Designing a nanobody against a Xenorhabdus budapestensis fimbrial adhesin protein

Target sequence: MLVNMGEIRASEFRGINSTAGTKDFRLEFDCDPNAKVNIILDGRPAKSGINNIWALDYNSDNVTETGIGLQILFYNQLVEIRKPIKANAKYVTHFSFPLRARYIQTHPRITPGKADVTTTITLTYE

Starting nanobody, numbered sequentially along the chain: DVQLQASGGGSVQAGGSLRLSCVASQNISRFYQLGWYRQVPGSQRERVALINFFGESYAGSVEGRFTISRDNAKNSIYLQMNNLKPEDSAVYYCRAGDFDEYWGQGTQVTVSS

In silico complex, binder last:
Amino acid sequence: MLVNMGEIRASEFRGINSTAGTKDFRLEFDCDPNAKVNIILDGRPAKSGINNIWALDYNSDNVTETGIGLQILFYNQLVEIRKPIKANAKYVTHFSFPLRARYIQTHPRITPGKADVTTTITLTYE
Amino acid sequence: DVQLQASGGGSVQAGGSLRLSCVASQNISRFYQLGWYRQVPGSQRERVALINFFGESYAGSVEGRFTISRDNAKNSIYLQMNNLKPEDSAVYYCRAGDFDEYWGQGTQVTVSS
């Protein structure tokens, strides 16, 4: 699945912890009736000990840190890297999770470059 | 745009029962969260009961007395309210959530002692 974040200008950020470039997307899957499903979003954290900011993918054109990371929100709450989101197919067997992706400023200065992020999504039954 | 129409409120004596209904203009299976909130004048809306992808939850003050349910074919959610108390008197709102929140207009519940 590919989420097009578009182009984001450095001027849209107003200091550390400011955010920009919010994009809505849906994670959809089907499961058996009454299944209990764990959804795990995994990837490389932007900073050791911080579990709610994904690091940008390494890019040979980006020789230094860009100063931004990516956050994912589920219903306006931050998704944590490797923390399961649970779902129960009691009422529906087709899930459509409303997710938001946004960039967050992690450093006082931002450098231009590619801002791609890879997130691994693992679905497991209980 | 999503429209929600709540109904089923009314006046009842303490110990009585009411059943609230909420009909959505769209398929309710798309929503992460469906539920009922209530509000007395001068207070914030408070959660009463929710259905989400994790299951059902209730405010402690109504647990064991209220039951939330849904009928996907009718695009409806319900709140069965048993053993009503005067403190349950409020305007009850249904709510559906995905990227945004959608609220019904509310239905008045009045419980007299």

None of these binders has been made or tested, and all structures and binding effects are predictions.

The first candidate carries Y32H and R95P, and it underperforms badly in silico. In the starting binder, Y32 of CDR1 rests against target F74, Y75 and P98, while R95 of CDR3 hydrogen-bonds to target Y75. Histidine is smaller and more polar than tyrosine, and proline cannot donate that bond. The model cannot place this binder reliably, and either change could be responsible.

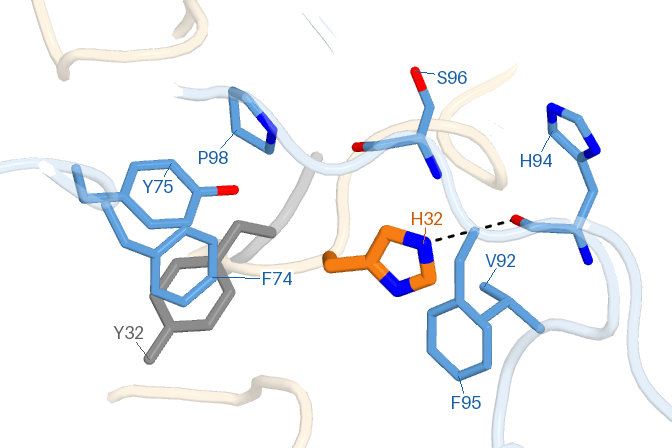
Y32H near target F74, Y75 and P98, with the old side chain gray, the new one orange and target residues blue. In every panel, a dashed line is a polar contact in that particular model; a bond that most other predictions lack is treated as absent in the text.

With R30G and G55E, computed binding goes down. Binder R30 in CDR1 sits near the like-charged target R26, and G55 in CDR2 makes no lasting contact. Removing a repulsion sounds helpful, but adding one glycine and removing another can also disturb both loops. The docking is too uncertain to test that idea.

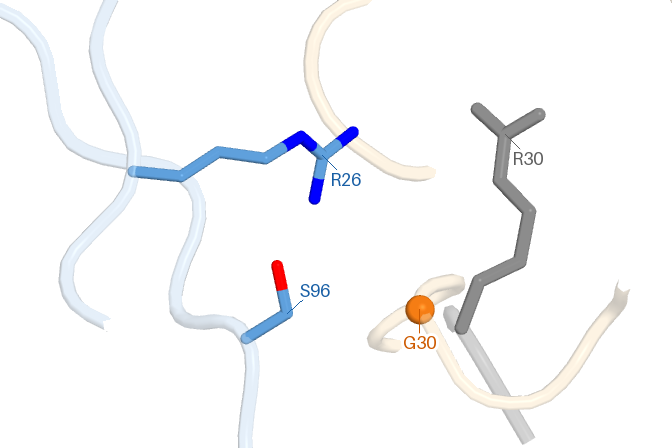
R30G with target R26 and S96.

Pairing F99Q with E101D gives a binder predicted to bind far more weakly. In CDR3, F99 lies against target D24, F25, R26, P98, L99 and R100, whereas E101 has no consistent partner. Losing such a well-surrounded ring is the likelier cause, though no dependable structure emerges to confirm it.

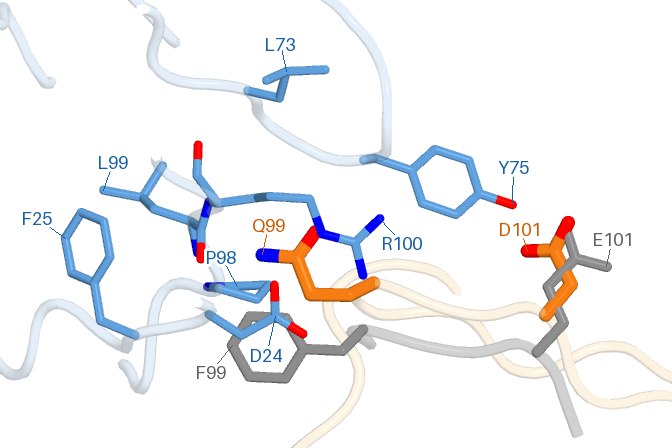
F99Q and E101D among target D24, F25, P98, L99 and R100.

The candidate with Y32F and F53Y outperforms the start in silico and becomes the current lead. Binder F32 keeps the contacts of the tyrosine. In CDR2, Y53 retains the backbone hydrogen bond to target N88 and the packing on F95 and F97, adds V92 and S96, and hydrogen-bonds to the S96 backbone, plausibly through its new hydroxyl. Neighbouring F54 also gains contacts, while binder D100 loses its salt bridge to target R100. This comparison cannot divide the credit between the changes.

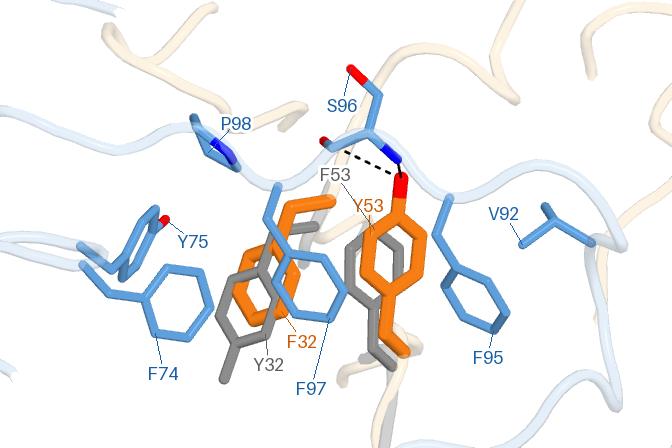
F53Y and Y32F with target F74, Y75, F95, S96, F97 and P98.

Computed binding drops sharply with F32I and F99Y. Isoleucine replaces the flat ring against target F74, Y75 and P98 with a branched chain, and tyrosine brings a hydroxyl into the close surroundings of binder F99. Either might fit poorly, but the model settles on no clear arrangement.

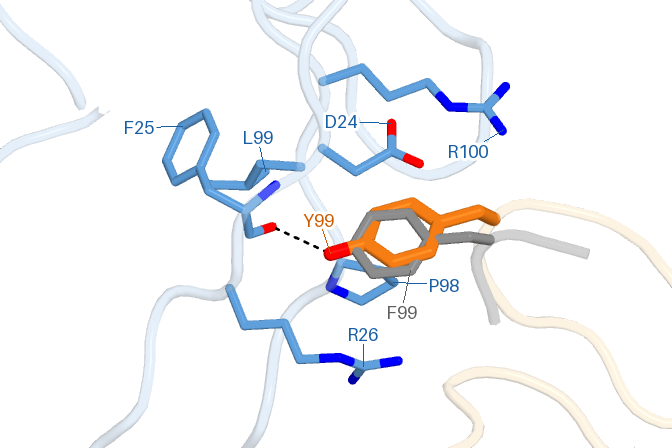
F99Y with target D24, F25, R26, P98, L99 and R100.

Next come S29L and E56D, which are predicted to tighten binding and are carried forward. In CDR1, serine only grazed target V92, whereas leucine packs against it, a natural hydrophobic pairing. In CDR2, the shorter D56 preserves the salt bridge to target K90 and the hydrogen bond and packing with Y91. Binder D100 regains its salt bridge, although F54 lets go of target A87 and N88. The leucine is an appealing explanation, but it is not tried alone.

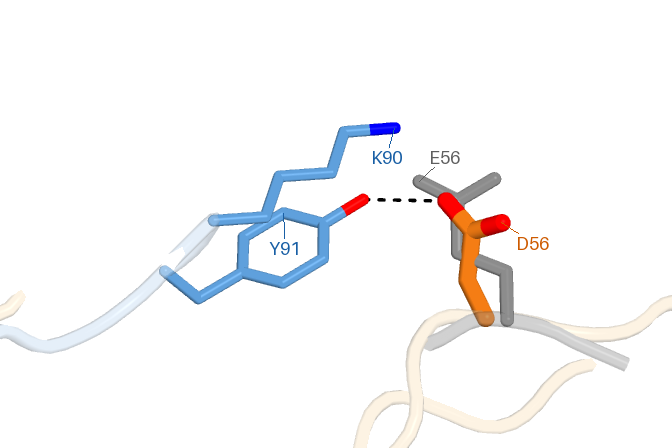
E56D with target K90 and Y91.

N52T raises computed binding, and this candidate takes over as the current lead. Neither residue at this CDR2 position holds a steady contact with the target. Elsewhere, binder E101 gains a hydrogen bond to target Y75, and F54 loses touch with target K86. The effect may be indirect, perhaps through loop shape.

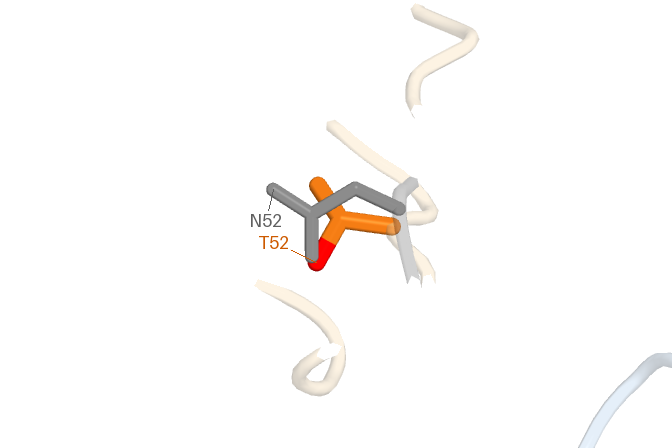
N52T, with no target residue close enough to draw.

A candidate bearing F32D and F54L underperforms in silico. Binder D32 forms a salt bridge with target R26 and a backbone hydrogen bond to Y75, but of its former packing keeps only P98. L54 touches target F74 and Y75, giving up the phenylalanine's contacts with I85 and F97. Binder D98 also loses its bridge to R26, and R95 its bond to Y75. The new interactions apparently do not repay these losses.

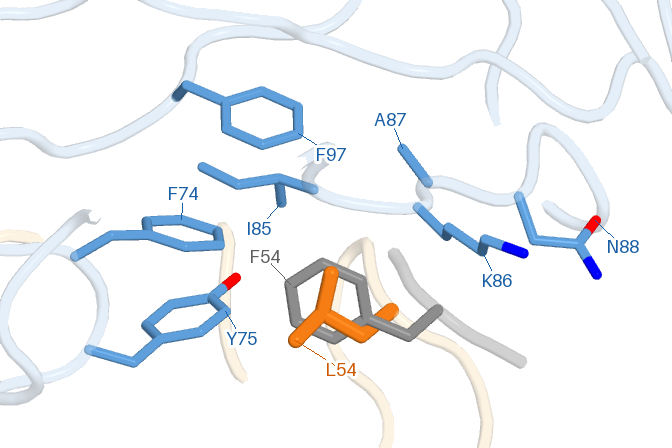
F54L with target F74, Y75, I85 and F97.

F32I together with I51Y is predicted to bind much more weakly. Binder I32 still reaches target F74, Y75 and P98, and Y51 in CDR2 still lies on target Y91. However, binder D56 loses both its salt bridge to K90 and its hydrogen bond to Y91, and E101 loses its bond to Y75. The bulkier Y51 may crowd D56, though I32 could also contribute.

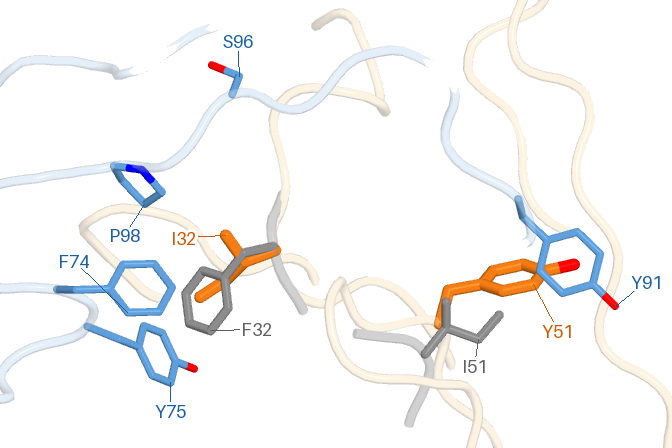
F32I and I51Y with target F74, Y75, Y91 and P98.

S57E leaves computed binding about where it was. This CDR2 position has no stable target contact before or after, so the added charge has no evident partner. The current lead stays.

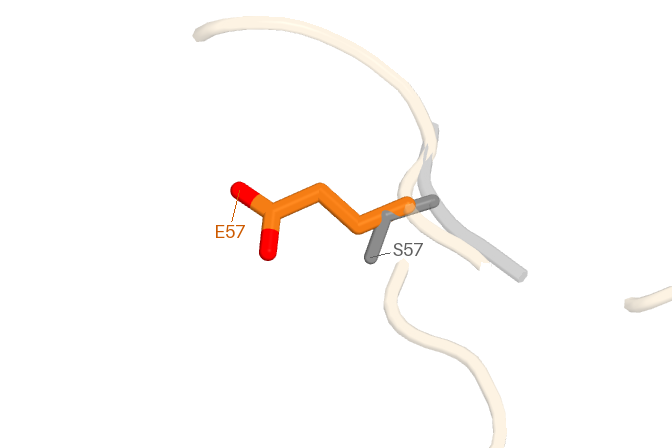
S57E, with no target residue within drawing range.

When I51Y is combined with F99E, computed binding falls steeply. The binder gains bulk beside target Y91 and trades the ring at 99 for a negative charge. Target R26 and R100 might seem to welcome glutamate, but D24 is also close, and glutamate is a poor substitute for aromatic packing. With no trustworthy placement, neither change can be singled out.

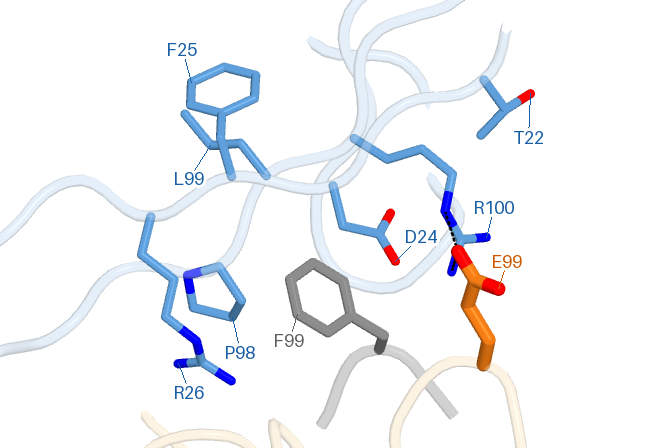
F99E with target D24, F25, R26, P98, L99 and R100.

On its own, D100E performs much like the current lead in silico and is not kept. Both acids at this CDR3 position form the salt bridge with target R100, so the extra length seems to matter little.

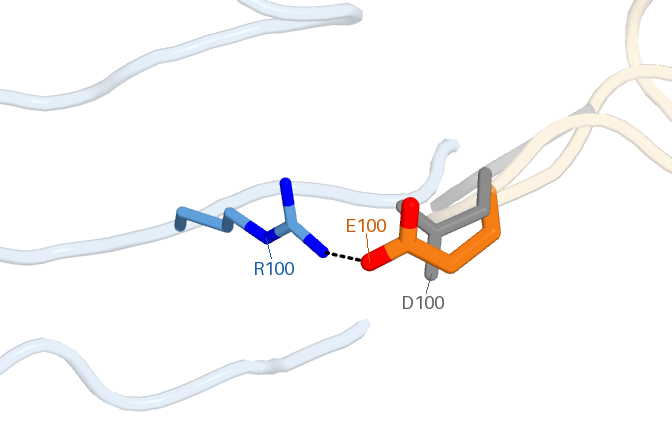
D100E with target R100.

Predicted binding is also essentially unchanged by I28L, which is set aside. Neither isomer at this CDR1 position engages the target consistently. Binder R30 picks up a backbone hydrogen bond to target R26, without clear benefit.

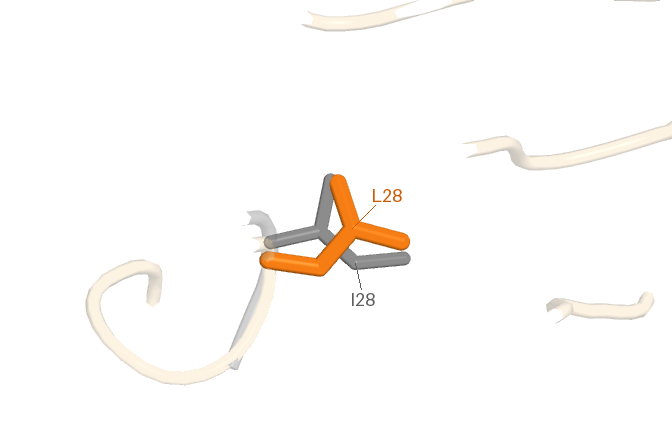
I28L, with no target residue near enough to show.

The pair F54Q and D98W underperforms by a wide margin in silico. Binder F54 had covered the hydrophobic target residues F74, I85 and F97, which suit glutamine poorly. Tryptophan cannot reproduce the salt bridge from D98 in CDR3 to target R26. Both losses are plausible causes, and the resulting complex is too uncertain to inspect.

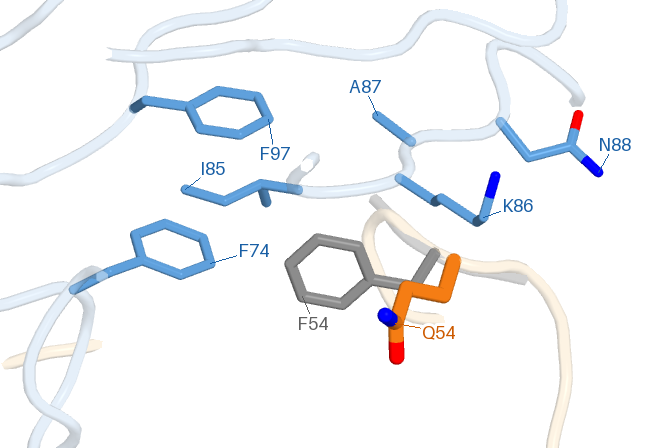
F54Q with target F74, I85 and F97.

With Y53L and G55I, the binder is predicted to bind far more weakly. Leucine lacks the ring that spread over target V92, F95, S96 and F97, and it has no hydroxyl to offer the S96 backbone. Binder G55 only brushed target N88, but isoleucine could strain a turn that relies on glycine's flexibility. No reliable binding mode is found, so both explanations remain inferences.

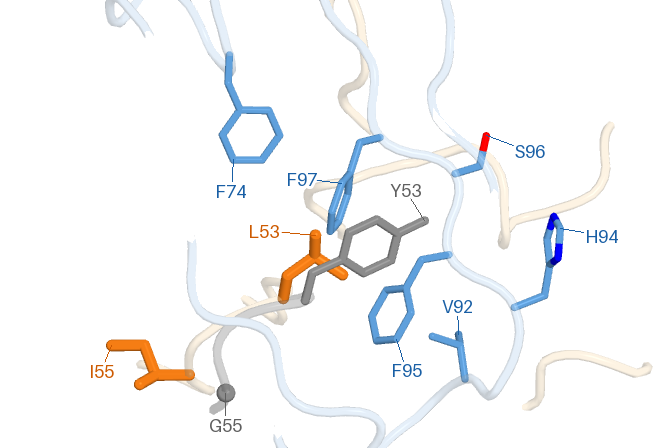
Y53L and G55I with target V92, F95, S96 and F97.

R30T and R95K together make little difference to computed binding and are not adopted. Binder T30 removes the like-charge pairing with target R26 and touches S96, while K95 maintains the hydrogen bond to target Y75. Unless the changes offset each other, that repulsion costs little.

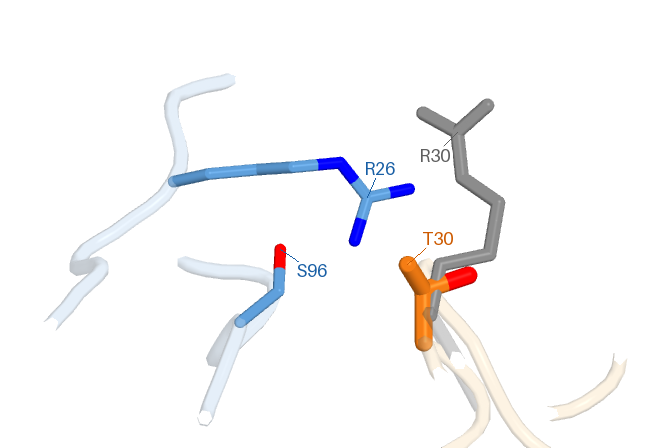
R30T with target R26 and S96.

Computed binding goes up with G97L and D100E, making this candidate the current lead. In CDR3, glycine had no steady contact, whereas leucine packs on target Y75. E100 keeps the bridge to target R100. Binder R95 and E101 lose their hydrogen bonds to Y75, while D98 gains packing on target P98 and F54 returns to K86. Because D100E alone was neutral in the same background, the gain probably comes from L97 covering the tyrosine ring.

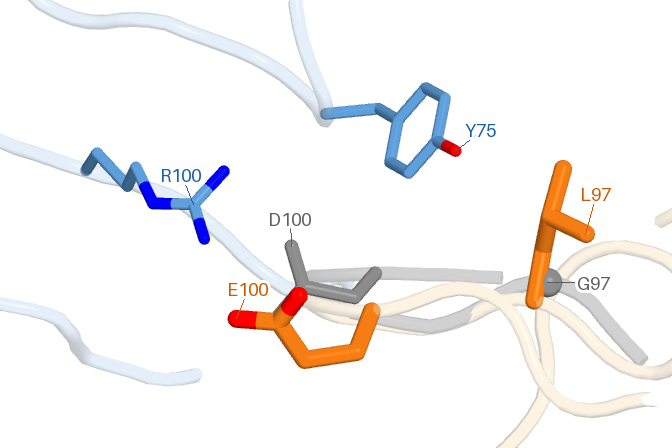
D100E and G97L with target Y75 and R100.

F32Y, which restores the starting residue, is predicted to weaken binding and is not kept. Both rings contact target F74, Y75 and P98, so the contacts do not explain the difference. The hydroxyl may be costly to bury without a partner. The result suggests that Y32F helped earlier, although the background has since changed.

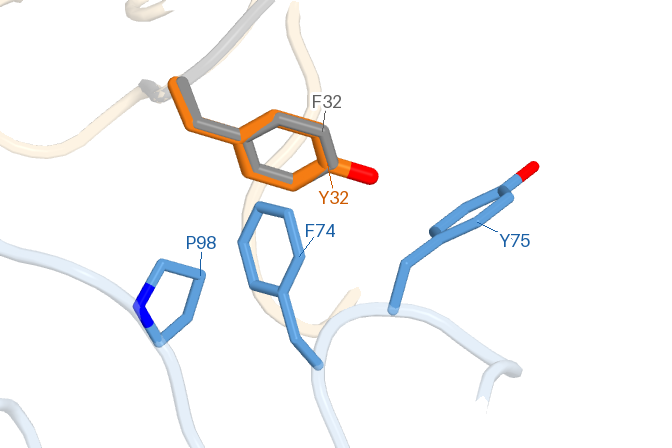
F32Y with target F74, Y75 and P98.

The best design overall carries S29L, Y32F, N52T, F53Y, E56D, G97L and D100E. It far outperforms the start in silico, and its interface is modelled with confidence.

Final sequence: DVQLQASGGGSVQAGGSLRLSCVASQNILRFFQLGWYRQVPGSQRERVALITYFGDSYAGSVEGRFTISRDNAKNSIYLQMNNLKPEDSAVYYCRALDFEEYWGQGTQVTVSS

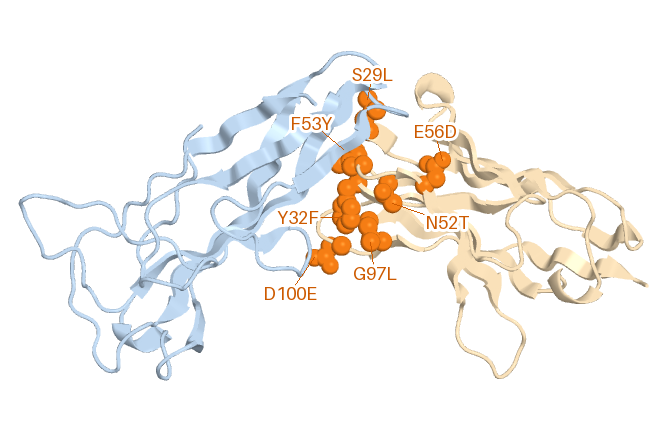
The final complex, with the target pale blue, the binder pale orange and side chains that differ from the start as orange spheres.

For this target, the predictions favor aromatic and hydrophobic packing supported by salt bridges. They prefer binder F32 against target F74, Y75 and P98, Y53 along V92, F95, S96 and F97, and F54 over F74, I85 and F97. Binder F99 fills the site between target D24 to R26 and P98 to R100. Leucine suits binder position 97 against target Y75 and probably position 29 against V92, while threonine is favored at 52 without any steady contact.

The favored designs also place acids at binder positions 56, 98 and 100, facing target K90, R26 and R100 respectively, with either aspartate or glutamate serving at 100. Binder I51 and the framework residues R70 and N72 hold target Y91.

The predictions argue against tyrosine at binder position 32. More tentatively, since these changes were only tried in pairs, they disfavor removing the rings at 32, 53 or 54, replacing F99 even with tyrosine, enlarging I51 to tyrosine, or giving up G55.